# Reading a minibinder's interface with a coronavirus macro domain

The starting design is a 72-residue minibinder whose three helices lie against the macro domain of replicase polyprotein 1a from human coronavirus 229E. All structures and outcomes here are computed rather than measured, with each effect judged from a predicted interface.

Target sequence: KEKLNAFLVHDNVAFYQGDVDTVVNGVDFDFIVNAANENLAHGGGLAKALDVYTKGKLQRLSKEHIGLAGKVKVGTGVMVECDSLRIFNVVGPRKGKHERDLLIKAYNTINNEQGTPLTPILSCGIFGIKLETSLEVLLDVCNTKEVKVFVYTDTEVCKVKDFVSGLV

Starting design: MMSPELREHFDSVMRQMERVRERYGSEIFNQIYGKHGIRDSMSREEKERFAYKVAQRRLARRRRYEREERNR

Here is the predicted structure of the unmutated complex.
Amino acid sequence: KEKLNAFLVHDNVAFYQGDVDTVVNGVDFDFIVNAANENLAHGGGLAKALDVYTKGKLQRLSKEHIGLAGKVKVGTGVMVECDSLRIFNVVGPRKGKHERDLLIKAYNTINNEQGTPLTPILSCGIFGIKLETSLEVLLDVCNTKEVKVFVYTDTEVCKVKDFVSGLV
Amino acid sequence: MMSPELREHFDSVMRQMERVRERYGSEIFNQIYGKHGIRDSMSREEKERFAYKVAQRRLARRRRYEREERNR
Repeated sequence: KEKLNAFLVHDNVAFYQGDVDTVVNGVDFDFIVNAANENLAHGGGLAKALDVYTKGKLQRLSKEHIGLAGKVKVGTGVMVECDSLRIFNVVGPRKGKHERDLLIKAYNTINNEQGTPLTPILSCGIFGIKLETSLEVLLDVCNTKEVKVFVYTDTEVCKVKDFVSGLV
Repeated sequence: MMSPELREHFDSVMRQMERVRERYGSEIFNQIYGKHGIRDSMSREEKERFAYKVAQRRLARRRRYEREERNR
């Protein structure tokens, strides 16, 4: 199992590039954050990739949770343990009037969960929020403990580097 | 006696705490920092002691990362 090197370290945050297999196997963390929707329906993007990695266990346990507790409110999360992998399903907001307040709530949910998170930048893909907006909130809210962030594409890496280099 | 590097981290933590208070207000500040025993109403001295501890952890983490880079 090869250790993945961070491409950038800023304050308490280390940034990694990789898909699910790469980051789960190459990064030390206590839980990985899944960019989930309110129904915990892991049908695309990171959520699908995580479910495939768990051989469908993530979706099965998530469906059980929904059956017992109903939809997950935006800004909150549900921890699901697939064998030794703790997956924190956190529901970020879609682009809209309340996106900043809900991002604060979501990142605070991650920050309050005990342990070192390995987290994507929430809401910046199909949910429509700019990467820089979400990353700004992440850095503001998750600043009191070790946090690890992963991105996938070279474009995302460049956006992270550009944003962090501009902080003063 | 802070080294220049530790001082840089300390100043960054203090600036971050101030920015969080300004941007989000006292209630959000307390939600973020409260689990670490820090509230907005506390003295600047208490907040500085916390920032010093955080800065020490950030410096230690950077040194650990640098060692791991060398040992590849």

In the binder's first helix, Arg23 and Tyr24 meet an acidic target patch formed by Glu136 and Asp140. The second helix rests on target Ile104 and Val141, while binder Tyr33 and His36 gather around target Thr144. The third helix runs past target Asp11 and Glu146 toward the target's N-terminus. Each mutant is made from the running best, initially this design, and compared with it.

## The central loop and the C-terminal end

What does Lys35→Glu do in the binder's central loop?

Result: The prediction is essentially unchanged, and the starting design stays. Lys35 hydrogen-bonds to the backbone of target Asn111 and touches Asn112, but lies near the target's positive Lys145. Glutamate might relieve that repulsion while giving up the bond, though its pose is too uncertain to tell.

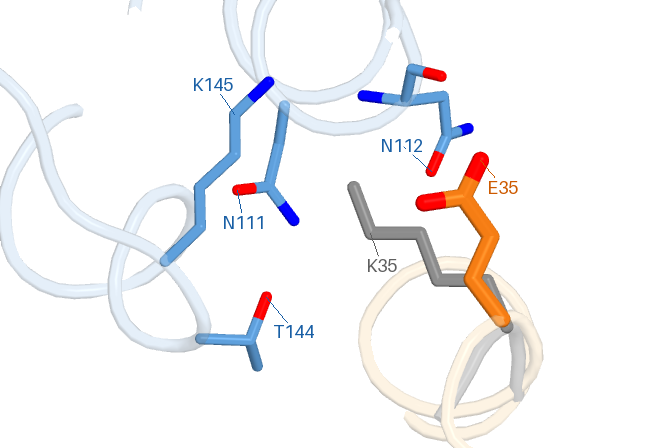
Lys35→Glu, with the old side chain gray, the new one orange, and target Asn111, Asn112, Thr144 and Lys145 blue. In every panel, a dashed line is a polar contact in that particular model; the text counts only contacts that most of the models share.

How does Gln31→Lys/Tyr65→Phe, in the second and third helices, fare?

Result: It gives a predicted loss. Gln31 only grazes target Asn108 and Asn112, whereas Tyr65 rests against target Ala6 and Val9 and hydrogen-bonds to the Ala6 backbone. Removing its hydroxyl may matter, but the mutant cannot be placed reliably and the substitutions are not separated.

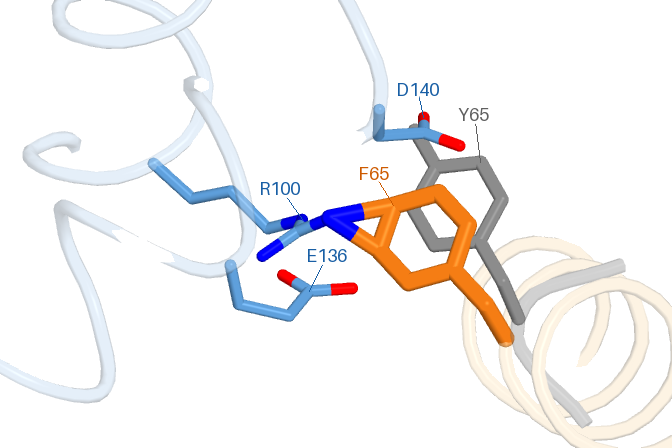
Tyr65→Phe, with the old binder laid onto the new pose, and target Arg100, Glu136 and Asp140.

What follows from Glu69→Arg, near the end of the third helix?

Result: A predicted gain makes this the running best. Glutamate hardly reaches target Asn5 and Ala6, while arginine hydrogen-bonds to the Ala6 backbone. Binder Arg72 also gains contact with target Lys3 and a hydrogen bond to Asn5. A long hydrogen-bond donor plausibly secures this end of the helix.

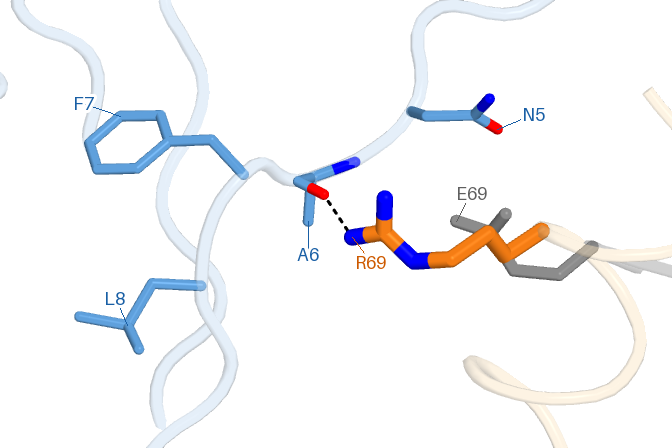
Glu69→Arg beside target Asn5, Ala6, Phe7 and Leu8.

What happens with Tyr33→Thr/Arg69→Glu?

Result: The predicted loss is large, and no dependable pose emerges. Tyr33, in the second helix, lies against target Asn143 and Thr144 and hydrogen-bonds to Asn143. Threonine is probably too short to do the same. Reverting position 69 also removes the arginine that bonds to target Ala6, so both substitutions may contribute.

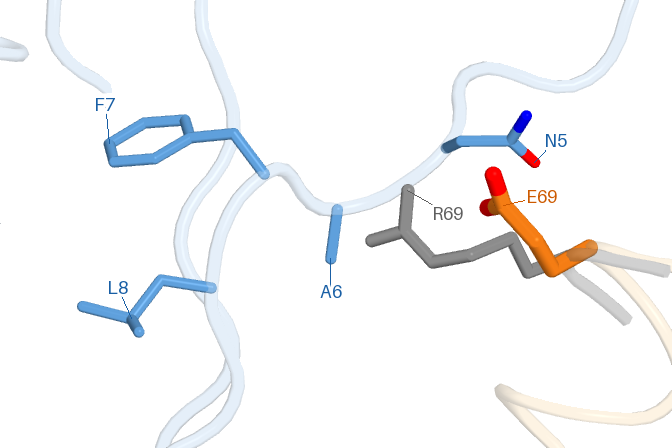
Arg69→Glu beside target Asn5, Ala6, Phe7 and Leu8.

How does the interface respond to Tyr33→His/Lys35→Gln?

Result: It shows a predicted loss. A smaller ring replaces the tyrosine on target Asn143 and Thr144, and an amide replaces the lysine bonded to target Asn111. The new contacts are uncertain, but both mutants lacking Tyr33 lose ground, which suggests that its large ring is useful.

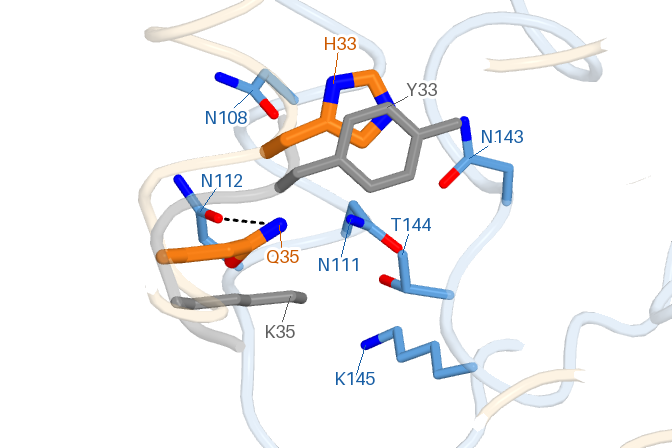
Tyr33→His/Lys35→Gln near target Asn111, Asn112, Asn143 and Thr144.

## The first helix and the flanks of the interface

What is the effect of Ser12→Arg/Arg67→Glu, in the first and third helices?

Result: There is a predicted gain, and both substitutions are carried forward. Ser12 hydrogen-bonds to target Asp11, whereas arginine forms a salt bridge with it and a hydrogen bond to target His10. Position 67 has no lasting target contact before or after. The new charge pair is an appealing explanation, but its contribution is not isolated.

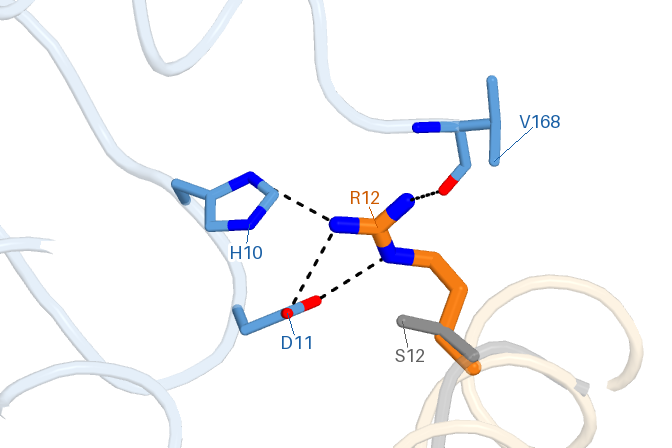
Ser12→Arg with target His10, Asp11 and Val168.

Where does Arg23→Asn/Glu68→Ser leave the design?

Result: It suffers a large predicted loss. Arg23 forms salt bridges with target Glu136 and Asp140, while Glu68 only brushes target Lys3 and Asn5. Short, neutral asparagine cannot supply those bridges. That is the likelier cause, although the mutant has no trustworthy pose to check.

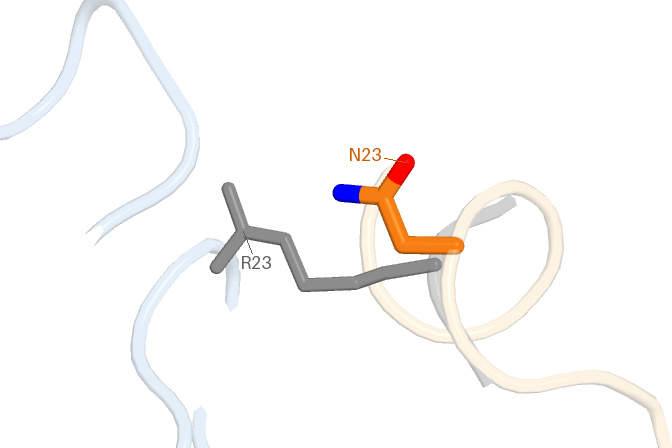
Arg23→Asn, with the old binder laid onto the new pose and no target residue close enough to draw.

What comes of Arg12→Tyr/Arg23→Lys, both in the first helix?

Result: A large predicted loss follows, with the binder's placement unresolved. Tyrosine lacks the charge that pairs Arg12 with target Asp11. Lysine keeps the charge that Arg23 offers target Glu136 and Asp140, so suspicion falls more on the tyrosine or on the combination.

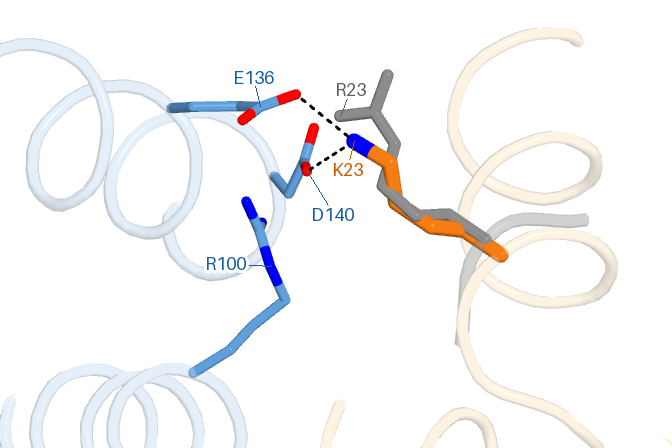
Arg23→Lys with target Arg100, Glu136 and Asp140.

How does Lys35→Tyr/Glu68→Leu compare with the running best?

Result: The pair produces a large predicted loss. More hydrophobic side chains replace the lysine bonded to the backbone of target Asn111 and the glutamate skimming target Lys3 and Asn5. These modest contacts do not explain so big an effect, and the new pose is unreliable.

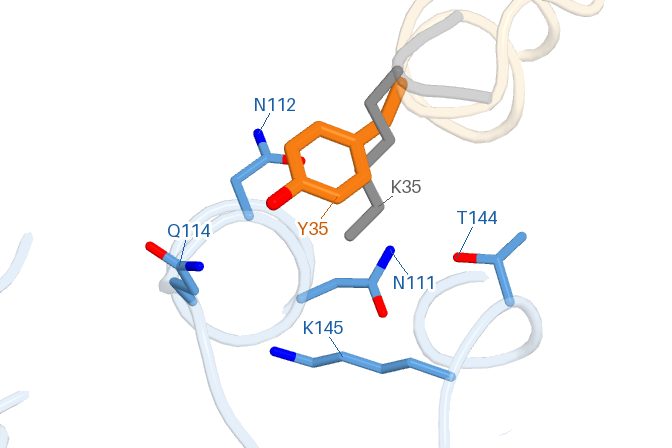
Lys35→Tyr among target Asn111, Asn112, Gln114, Thr144 and Lys145.

## Around the target's Asn143–Glu146 loop

What does Arg39→Thr/Val54→Glu, in the central loop and third helix, change?

Result: It brings a large predicted gain and becomes the running best. Neither original residue touches the target consistently, nor does Thr39, and Glu54 only just reaches target Asn12, Asn143 and Thr144. Direct contacts do not account for the gain. An effect on the binder's own shape or charge balance is possible.

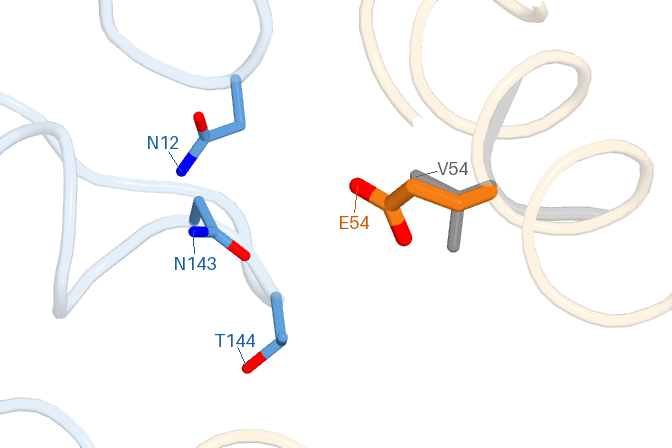
Val54→Glu near target Asn12, Asn143 and Thr144.

How does the central loop take Lys35→Glu/His36→Pro?

Result: The outcome is a predicted loss. His36 rests on target Thr144 and hydrogen-bonds to its side chain and backbone, while Lys35 bonds to target Asn111. Neither replacement holds a steady contact. Because Lys35→Glu alone is neutral in the starting design, proline, which restricts the backbone and donates no hydrogen bond, is the likelier cause.

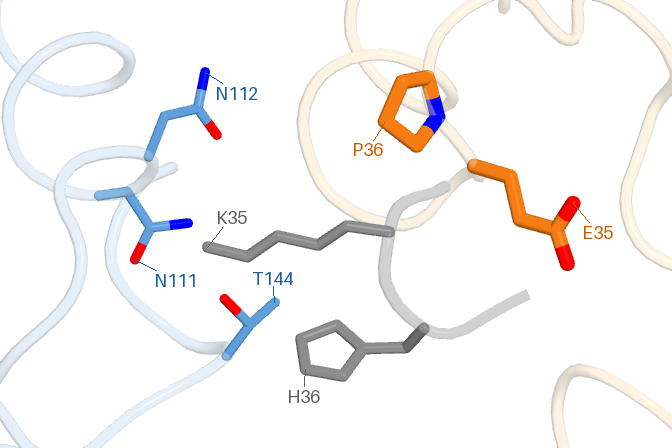
Lys35→Glu/His36→Pro with target Asn111, Asn112 and Thr144.

What happens when the third helix carries Arg64→His/Tyr65→Trp?

Result: This mutant registers a predicted loss. Target Glu146 loses its salt bridge with Arg64 and its hydrogen bond with Tyr65. Histidine merely grazes target Lys3, while tryptophan lies on target Leu8 and Val9 and bonds to the Ala6 backbone. The new contacts apparently do not make up for those at Glu146.

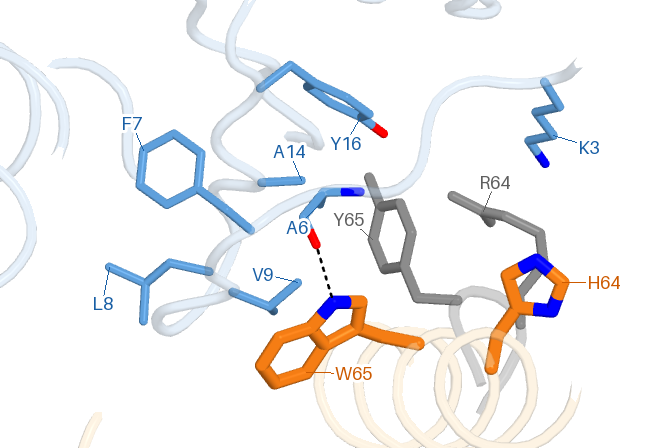
Arg64→His/Tyr65→Trp with target residues including Lys3, Ala6, Leu8, Val9 and Ala14.

What is the outcome of His36→Trp/Arg58→Ser?

Result: The design takes a large predicted loss. Tryptophan still touches and hydrogen-bonds to target Thr144, though the backbone bond goes. Serine keeps nothing of the network made by Arg58 in the third helix: a salt bridge to target Asp11, packing against Asp11 and Asn12, and a bond to the Asn143 backbone. Losing this link between two target loops probably matters most.

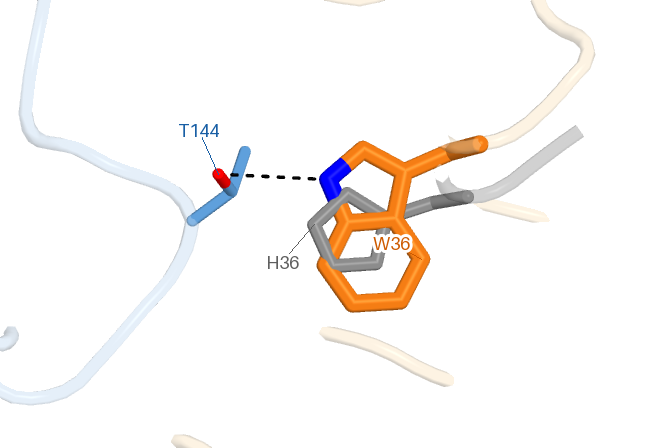
His36→Trp against target Thr144.

## Polar contacts across the binding face

How does Arg12→Ser/Arg23→Lys fare?

Result: The prediction holds about level, and the running best stays. Serine hydrogen-bonds to target Asp11 in place of arginine's salt bridge and its bond to His10. Lysine preserves the bridges to target Glu136 and Asp140. This suggests that neither arginine is indispensable, and points toward tyrosine as the trouble in Arg12→Tyr/Arg23→Lys.

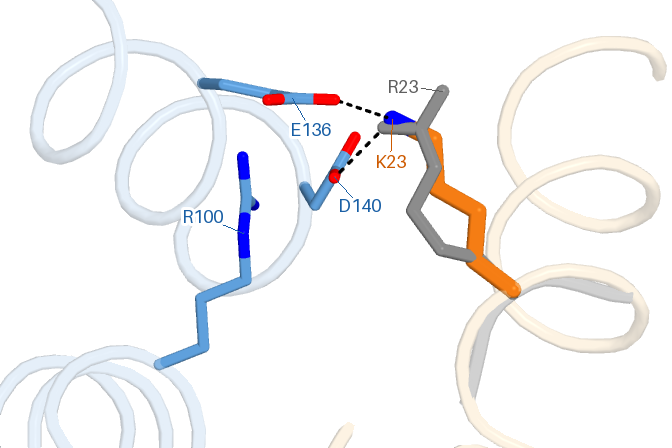
Arg23→Lys beside target Arg100, Glu136 and Asp140.

What does His36→Asn/Arg64→Lys do?

Result: A slight predicted loss appears. Asparagine retains packing and a hydrogen bond at target Thr144 but misses its backbone. Lysine, despite its charge, does not maintain the Arg64 salt bridge to target Glu146. Either missing interaction could explain the small cost.

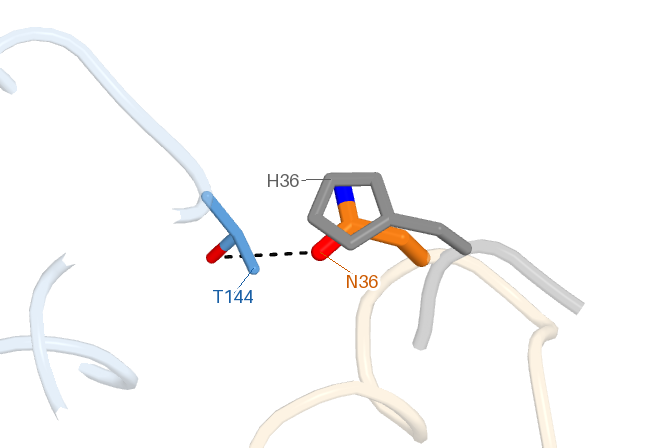
His36→Asn against target Thr144.

What follows from Ile28→Gln in the second helix?

Result: There is no appreciable predicted change, and the substitution is not kept. Glutamine rests on target Ile104 as isoleucine does and adds a hydrogen bond to target Asn108. Shifts elsewhere may offset this, since binder Tyr65 and Arg69 lose their respective bonds to target Glu146 and Ala6.

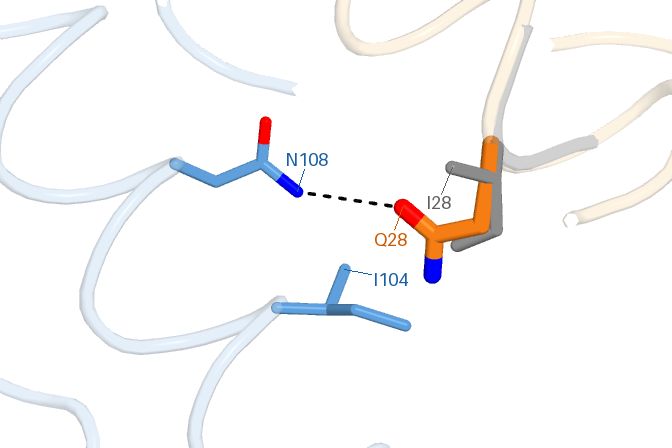
Ile28→Gln with target Ile104 and Asn108.

How does the design respond to Arg12→Ser/Arg69→Met?

Result: It incurs a predicted loss. Serine again keeps only a hydrogen bond to target Asp11. Methionine lies against target Asn5 and Ala6 but cannot reproduce arginine's bond to the Ala6 backbone. As Arg12→Ser is tolerated alongside Arg23→Lys, position 69 seems the more likely source.

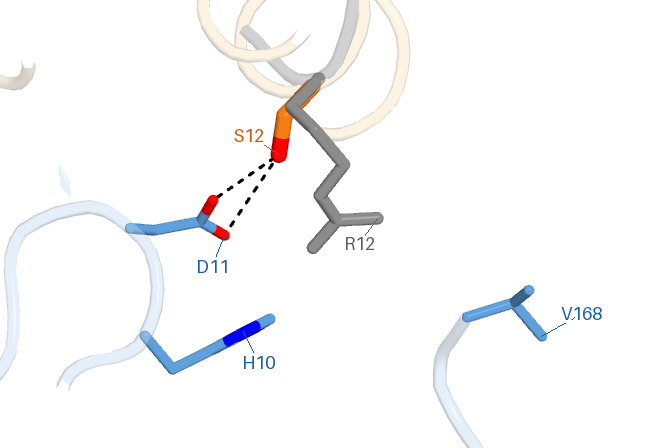
Arg12→Ser with target His10, Asp11 and Val168.

What is the effect of Gln16→Asn in the first helix?

Result: The predicted effect is neutral, so Gln16 remains. Both amides hydrogen-bond to target Asp11, which suggests that this contact can accommodate a side chain one carbon shorter.

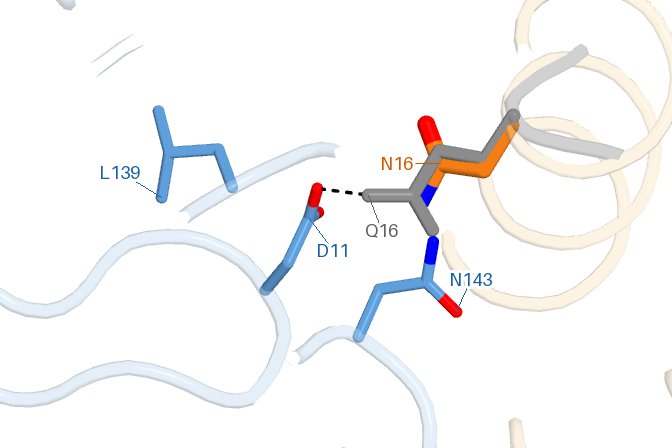
Gln16→Asn with target Asp11, Leu139 and Asn143.

What does Tyr65→Phe do on its own?

Result: It causes a large predicted loss. Tyrosine sits on target Val9 and Ala14 and hydrogen-bonds to Glu146. Phenylalanine lacks that bond and lies along target Ala6, Phe7, Leu8 and Val9. Distant contacts change too, with binder Arg19 losing its salt bridge to target Asp140. The hydroxyl appears to position the ring, and perhaps the binder with it.

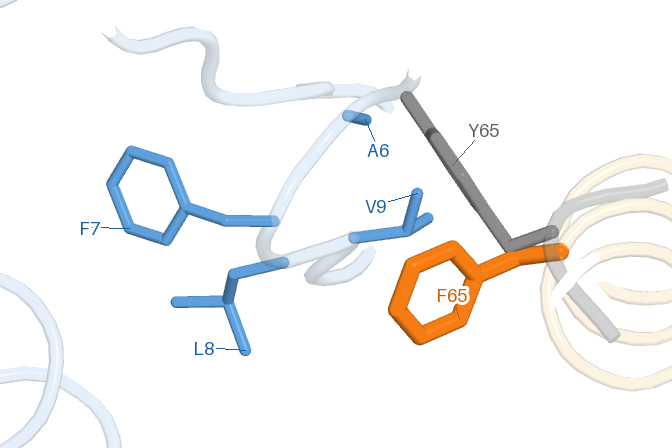
Tyr65→Phe, with the old binder laid onto the new pose, and target Ala6, Phe7, Leu8 and Val9.

## The whole interface

The overall best design carries Ser12→Arg/Arg39→Thr/Val54→Glu/Arg67→Glu/Glu69→Arg. It represents a large predicted gain over the start, and its interface is modelled with confidence.

Final design: MMSPELREHFDRVMRQMERVRERYGSEIFNQIYGKHGITDSMSREEKERFAYKEAQRRLARRRRYEEERRNR

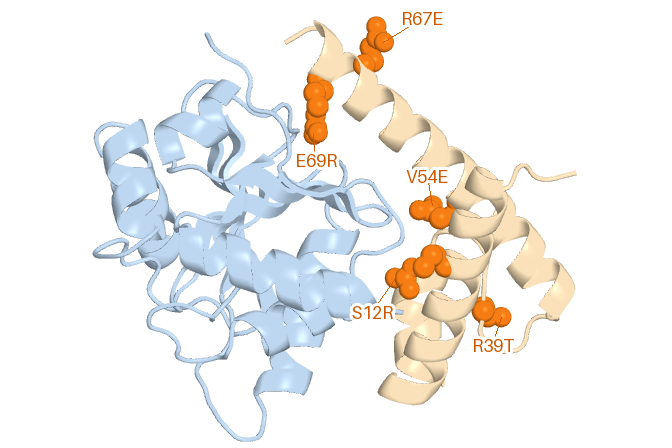
The final complex, with the target pale blue, the binder pale orange, and side chains that differ from the start as orange spheres.

The predictions favor long, positive side chains facing the target's acidic residues. Binder position 23 suits arginine, or apparently lysine, opposite target Glu136 and Asp140. Arginine is favored at 58 for target Asp11 and the Asn143 backbone, and at 64 for target Glu146. At 69, it supplies a hydrogen bond to the backbone of target Ala6.

They also favor rings that both pack and hydrogen-bond: binder Tyr65 at target Val9 and Glu146, Tyr33 at target Asn143, and His36 at target Thr144. The evidence is most direct for Tyr65 and Arg69, since the other preferences rest on paired substitutions. Binder Thr39 and Glu54 are worth keeping together, as are Arg12 and Glu67, although neither pair's gain can be assigned to one member. There is some latitude at 16, which accepts either amide, and at 28, which accepts isoleucine or glutamine.

The predictions argue against removing the Tyr65 hydroxyl, placing short neutral residues at binder positions 23 or 58, shrinking Tyr33, introducing proline at 36 or tyrosine at 12, and combining tyrosine at 35 with leucine at 68. On this largely polar surface, added hydrophobic contact is not expected to repay the loss of a well-placed hydrogen bond or salt bridge.